A binder at this site on a LytTR family transcriptional regulator from Emticicia faces a mixed chemical problem: it must cover exposed hydrophobic side chains on helices while satisfying the histidines, lysines and backbone groups around them.

Target sequence: METKIRKPHRTHTKLLFKASENIVRLEANINYTTFILNGGKQKVMSYTLKMYDTILPHSFIRVNRSCIVNVNFIANLNFDHKTVVLKDGTEILISRRRLEAVRQNTLAVA

Starting nanobody (VHH): QVQLVESGGGLVQAGGSLRLSCAASGSNVRYAIMGWYRQAPGKQRELVAAIDFGGDTDYADSVKGRFTLSRDNAKNTVYLQMNSLKPEDTAVYYCNVFIRDDYWGQGTQVTVSS

Predicted starting complex, target first:
């Protein structure tokens, strides 16, 4: 039985142009990025989280080394505990060095 | 800031061809998604074709097989080759560059006479 390497990504035009409102968060996986969509579906893309942090709309905020969140899916921010709670109940730690940037970039969402 | 230069529109008979080009300049444009939208009078602007920084393309169903979008990454320029043109392709065609925000060209008229 032969195993073939499959490209883990789809076109960014469909994901970013047509489905960006449906993107809940991005998670790093070594050299790949997993897009977690509303409703639980996932899409694996072949670029790093750092690259997506450069190109994504301003509603997407880097909260730690491994995660970008869509502010439209934030249910709660707790800066004392350095946590973001998403509308699906997912809890994500904000890295200490990113706390001020997260605070500034979520003020307009309130 | 992103600047766009569009060219290539005009008047052509049905069945004919045109080639549009759009050159982008600005910060990080090499990572932008680039493409073309069109708007006919009284209608909403609609996607025609887009190409990502890896070369993957997306086309509107109405233009598949007739239009080809290509990208020159060294020049940050996209080309839309439009073949087998129909009167319903008549519209103002807008270059679109997406990187964090959308940037739009001023538009170029394409008119296809029957």
């Amino acid at each position: 039985m032969e195993t073939k390497i499959r490209k883990p990504h789809r076109t960014h035009t469909k994901l970013l142009f047509k489905a960006s409102e449906n993107i809940v968060r991005l998670e790093a996986n070594i050299n790949y990025t997993t897009f977690i969509l509303n409703g639980g579906k996932q899409k694996v893309m072949s670029y790093t989280l750092k690259m997506y942090d450069t190109i994504l709309p301003h509603s997407f905020i880097r909260v730690n080394r491994s995660c970008i969140v869509n502010v439209n899916f934030i249910a709660n921010l707790n800066f004392d505990h350095k946590t973001v709670v998403l509308k699906d109940g997912t809890e994500i730690l904000i890295s200490r060095r990113r706390l001020e940037a997260v605070r500034q970039n979520t003020l307009a969402v309130a | 800031q992103v600047q766009l230069v569009e060219s290539g529109g005009g008047l052509v008979q049905a069945g004919g061809s045109l080639r549009l080009s759009c050159a982008a300049s600005g910060s990080n444009v090499r990572y932008a998604i680039m493409g073309w939208y069109r708007q006919a009078p009284g209608k909403q602007r609609e996607l025609v074709a887009a190409i990502d920084f890896g070369g993957d393309t997306d086309y509107a169903d109405s233009v598949k097989g007739r239009f080809t979008l290509s990208r020159d990454n060294a020049k940050n320029t996209v080309y839309l080759q439009m073949n087998s043109l129909k009167p319903e392709d008549t519209a103002v065609y807008y270059c679109n560059v997406f990187i964090r925000d959308d940037y739009w060209g001023q538009g170029t008229q394409v008119t296809v006479s029957s």

All structures and effects on binding here were computed, not measured, and may be mistaken. Numbering is sequential along each chain and follows no antibody scheme.

## I33L

The nanobody's Ile33, in CDR1, lay against target His12, Thr13, Leu16 and Phe17. With I33L, the variant performed about level with the start in silico, so the start remained the reference. Leucine touched only Leu16 and Phe17, and binder Arg100 lost its hydrogen bond to the target's Thr54 backbone. Either hydrophobic shape apparently sufficed in this setting.

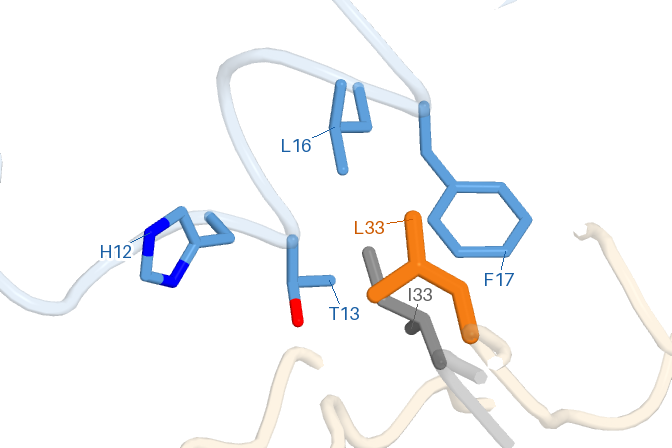
I33L, with the old side chain gray, the new one orange, and target His12, Thr13, Leu16 and Phe17 blue. These views use one predicted model apiece and draw its polar contacts as dashes; a bond that most other predictions lack is treated as absent in the text.

## F53Y and F98L

F53Y added a hydroxyl to the CDR2 ring that contacted target His12, Tyr47, Met51 and Ile55, while F98L replaced the CDR3 ring against target Phe17 and Pro57. The pair underperformed the reference badly in silico. No reliable pose emerged, and the two effects could not be separated.

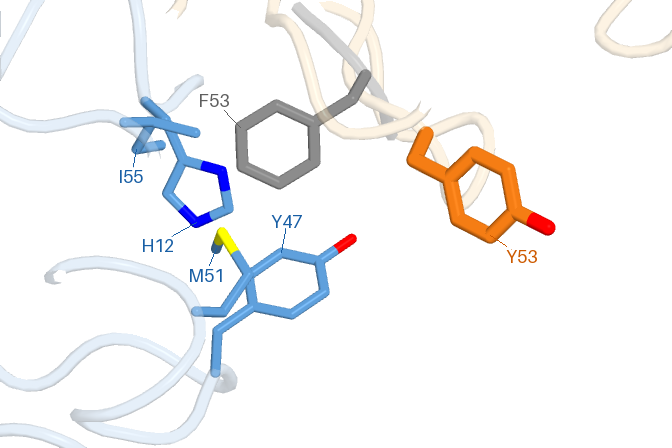
F53Y beside target His12, Tyr47, Met51 and Ile55.

## F53D

F53D alone put a carboxylate where binder Phe53 had met those same four target residues. In silico, this variant underperformed by a wide margin. Its placement was uncertain, but burying a charge near target Met51 and Ile55 would probably be costly.

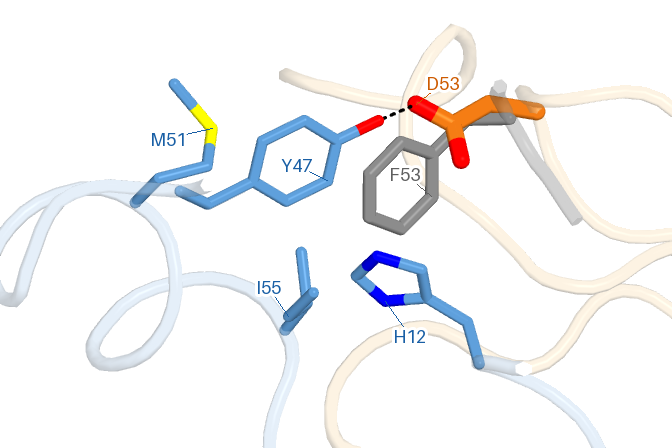
F53D with target His12, Tyr47, Met51 and Ile55.

## I99S

In CDR3, Ile99 rested on target Ile55, and I99S made it small and polar. The variant underperformed in silico and gave no dependable pose. Serine presumably could not cover the hydrophobic side chain opposite.

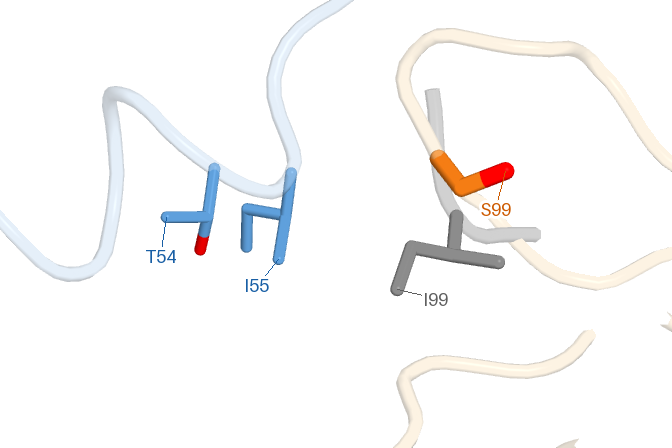
I99S near target Thr54 and Ile55.

## R100Y

R100Y replaced the CDR3 arginine that hydrogen-bonded to the backbone of target Asp53, Thr54 and Leu56, paired main chain to main chain with Ile55, and touched Pro57 and His58. Severe underperformance followed in silico. The complex could not be modelled with confidence, but a single hydroxyl was unlikely to replace a guanidinium group serving several carbonyls.

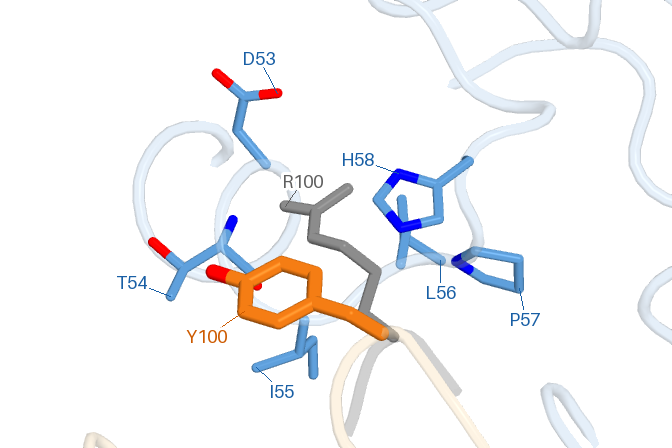
R100Y laid onto the reference pose, with target Asp53 through His58.

## F53P and N96E

F53P removed the binder's ring from target His12, Tyr47, Met51 and Ile55, and N96E charged a CDR3 position that only grazed target Phe17. Together they underperformed in silico, with no trustworthy pose. Proline may have distorted CDR2, though the glutamate could equally have been responsible.

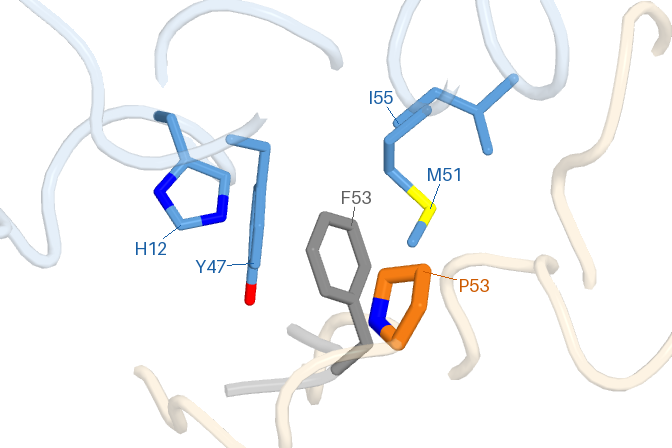
F53P alongside target His12, Tyr47, Met51 and Ile55.

## F53M

F53M exchanged the same ring, spanning target His12, Tyr47, Met51 and Ile55, for a flexible thioether. This variant outperformed the reference in silico and took its place. Met53 touched only Tyr47, and the hydrogen bond to the target's His12 backbone passed from binder Asp52 to Asp56. A pliable side chain that stayed nonpolar may have let CDR2 settle more comfortably.

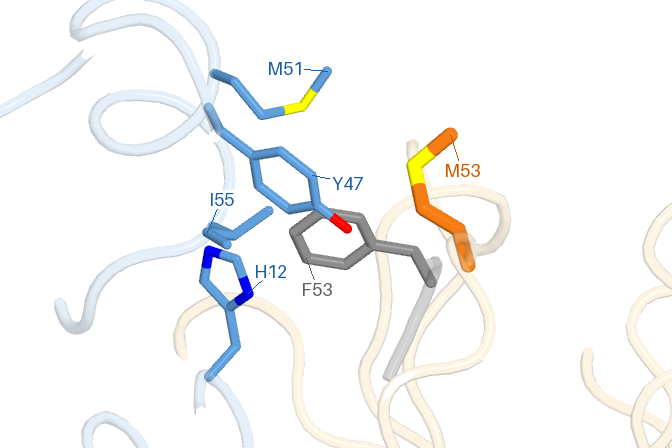
F53M with target His12, Tyr47, Met51 and Ile55.

## N28Y and F98L

N28Y enlarged a CDR1 residue that skimmed target Thr54, and F98L again took the ring from target Phe17 and Pro57. The variant greatly underperformed the Met53 reference in silico, and its contacts were unresolved. Leu98 had now featured in two large setbacks, which was suggestive, although neither isolated it.

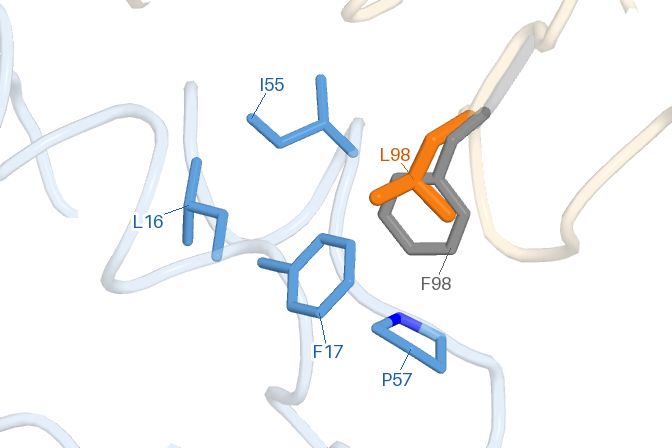
F98L among target Leu16, Phe17, Ile55 and Pro57.

## A50R

Ala50 in CDR2 sat against target Thr13 and Phe17. Lengthening it with A50R produced a variant that underperformed heavily in silico. There was no convincing pose; most likely a long, charged side chain did not fit the space occupied by a methyl group.

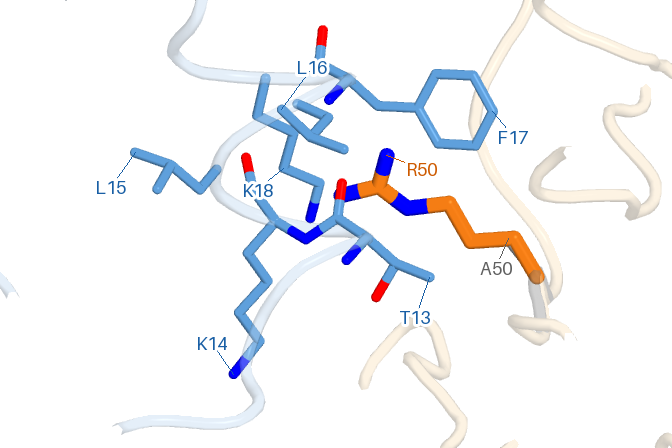
A50R laid onto the reference pose, with target Thr13 through Lys18.

## D56Q and F98P

Binder Asp56, in CDR2, touched target Arg10 and Thr11 and hydrogen-bonded to the His12 and Thr13 backbone. D56Q was combined with F98P, at the position facing target Phe17 and Pro57. In silico the combination underperformed sharply, leaving the binding geometry unclear. Disrupted hydrogen bonds, a CDR3 strained by proline, or both could explain it.

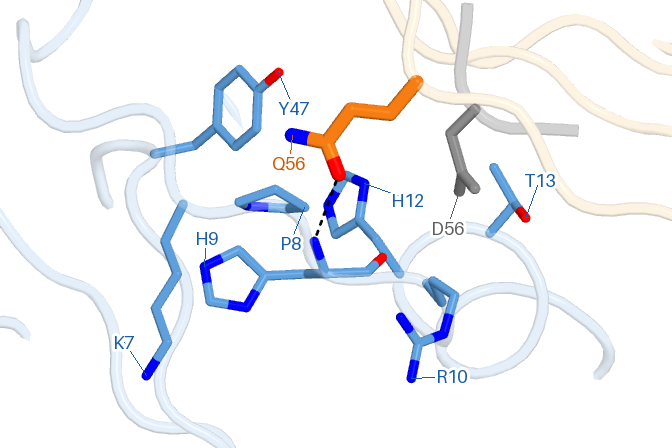
D56Q with nearby target residues, including Arg10, His12, Thr13 and Tyr47.

## D52T

D52T removed the CDR2 carboxylate that hydrogen-bonded to target His12 and Tyr47. The variant underperformed greatly in silico and could not be placed reliably. Threonine, branched and neutral, probably could not bridge both partners.

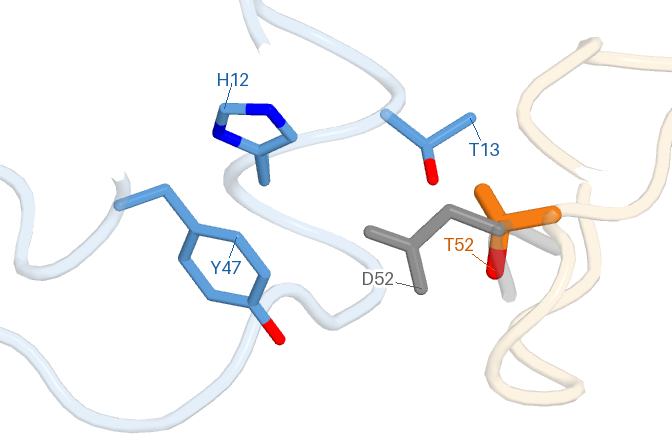
D52T beside target His12, Thr13 and Tyr47.

## I33L and F98K

I33L returned, at a position now touching target Thr13, Leu16 and Phe17, together with F98K, which replaced the ring on target Phe17 and Pro57. The pair far outperformed the reference in silico, and both were carried forward with Met53.

Leu33 reached target Leu16, Phe17 and Ile55, while Lys98 kept only Phe17. Binder Leu47 gained contact with Phe17, and binder Asp56 gained a hydrogen bond to target Thr13 while leaving Arg10. Binder Tyr31 lost its contact with target Met51. Leucine may have joined two hydrophobic patches while lysine offered its methylenes to Phe17 and its charge to solvent, but neither could be credited alone.

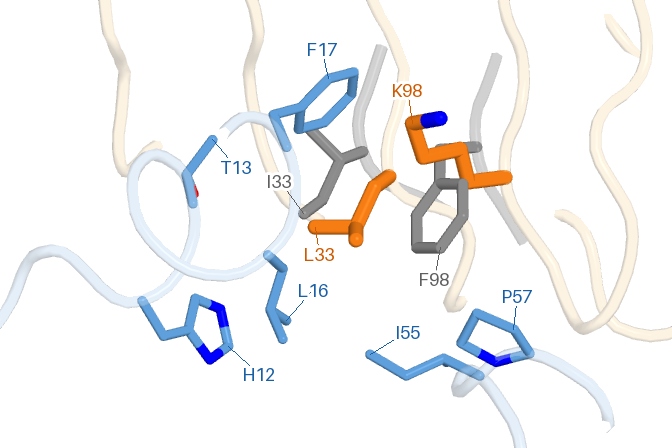
I33L and F98K with target His12, Thr13, Leu16, Phe17, Ile55 and Pro57.

## I51F

I51F enlarged a CDR2 residue that scarcely reached target Thr13. Against the new reference, it underperformed markedly in silico, without a credible pose. So slight a contact did not explain the loss; this position usually points into the nanobody core, where a ring might have displaced the loop.

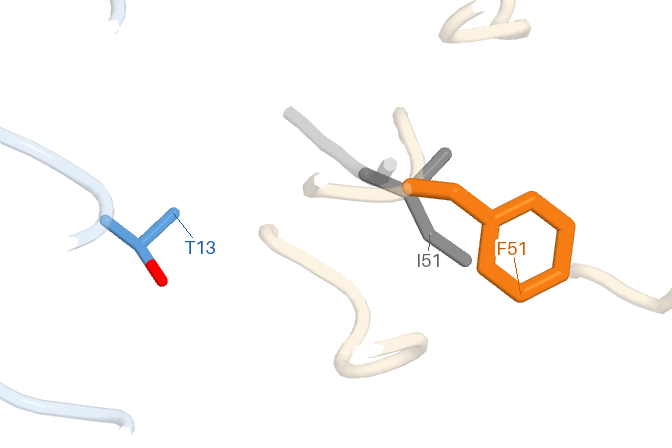
I51F near target Thr13.

## D56Y

Binder Asp56 now touched target Thr11 and hydrogen-bonded to Thr13 through both side chain and backbone. The D56Y variant underperformed in silico. Tyrosine kept the backbone bond and leaned on target Arg10, which apparently did not repay the loss of the carboxylate's hydrogen bond and the Thr11 contact.

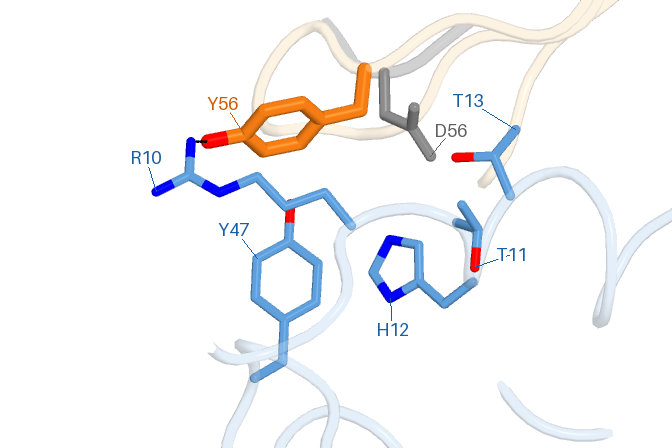
D56Y with target Arg10, Thr11, His12, Thr13 and Tyr47.

## L33I

L33I restored the original CDR1 residue where leucine contacted target Leu16, Phe17 and Ile55. The reversion underperformed by a large margin in silico. Isoleucine no longer reached Ile55, and binder Leu47 lost contact with target Lys18. Since the two isomers had been interchangeable at the start, leucine's advantage seemed to depend on Met53, Lys98 or both.

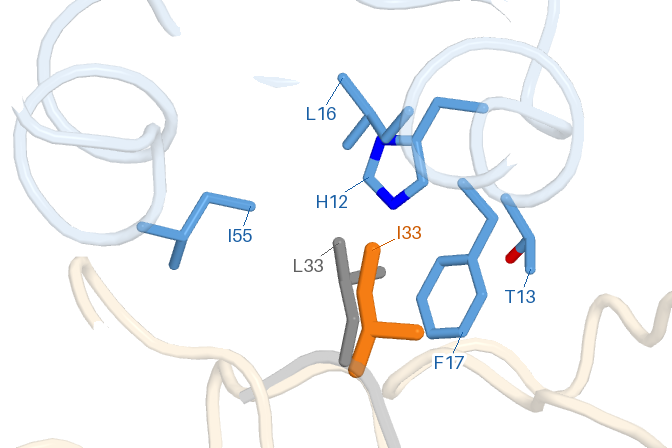
L33I among target His12, Thr13, Leu16, Phe17 and Ile55.

## Y31I

Tyr31 in CDR1 only brushed target Thr54 and Ile55, and Y31I substituted a compact aliphatic side chain. The variant outperformed the reference in silico and was kept. Ile31 packed against both residues, probably because it fitted closer to the helix than the long ring had.

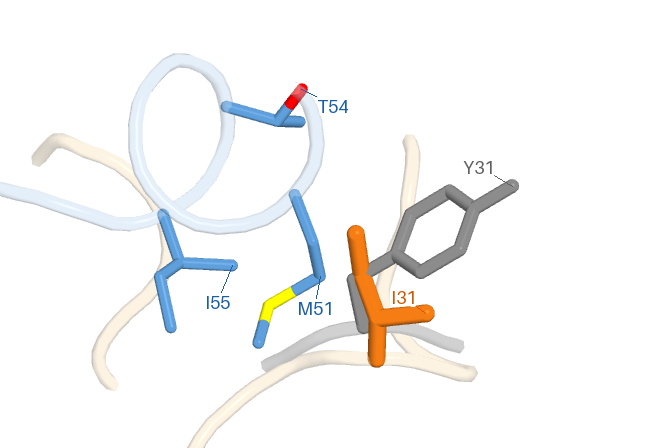
Y31I beside target Met51, Thr54 and Ile55.

## The resulting design

The best design carried Y31I, I33L, F53M and F98K. It far outperformed the start in silico, with a confidently predicted interface.

Final sequence: QVQLVESGGGLVQAGGSLRLSCAASGSNVRIALMGWYRQAPGKQRELVAAIDMGGDTDYADSVKGRFTLSRDNAKNTVYLQMNSLKPEDTAVYYCNVKIRDDYWGQGTQVTVSS

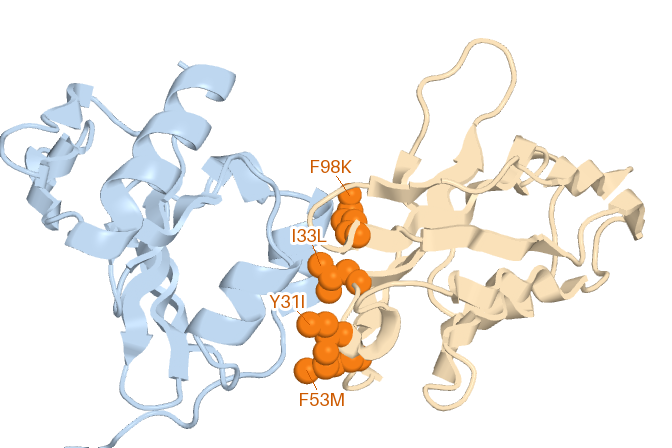
The final complex, with the target pale blue, the binder pale orange and side chains that differ from the start as orange spheres.

The predictions favor a hydrophobic centre over target Leu16, Phe17 and Ile55. Binder Leu33 spans all three, Ile31 and Ile99 cover target Thr54 and Ile55, and binder Tyr37, Leu47, Ala50 and Lys98 surround Phe17. At binder position 53, flexible, nonpolar methionine is preferred against target Tyr47.

Around that centre, they favor precisely placed polar groups: binder Asp52 bridging target His12 and Tyr47, binder Asp56 holding target His12 and Thr13, and binder Arg100 engaging the backbone of target Asp53 and Leu56 while pairing with Asp53's charge. Binder Asp58 and Asp101 also meet target Lys18 and His58, respectively, though neither was varied.

They disfavor, on the binder, bulk at 50 or 51, a carboxylate at 53, a small polar residue at 99, isoleucine at 33 alongside Met53 and Lys98, and loss of the charged hydrogen-bonding groups at 52, 56 and 100.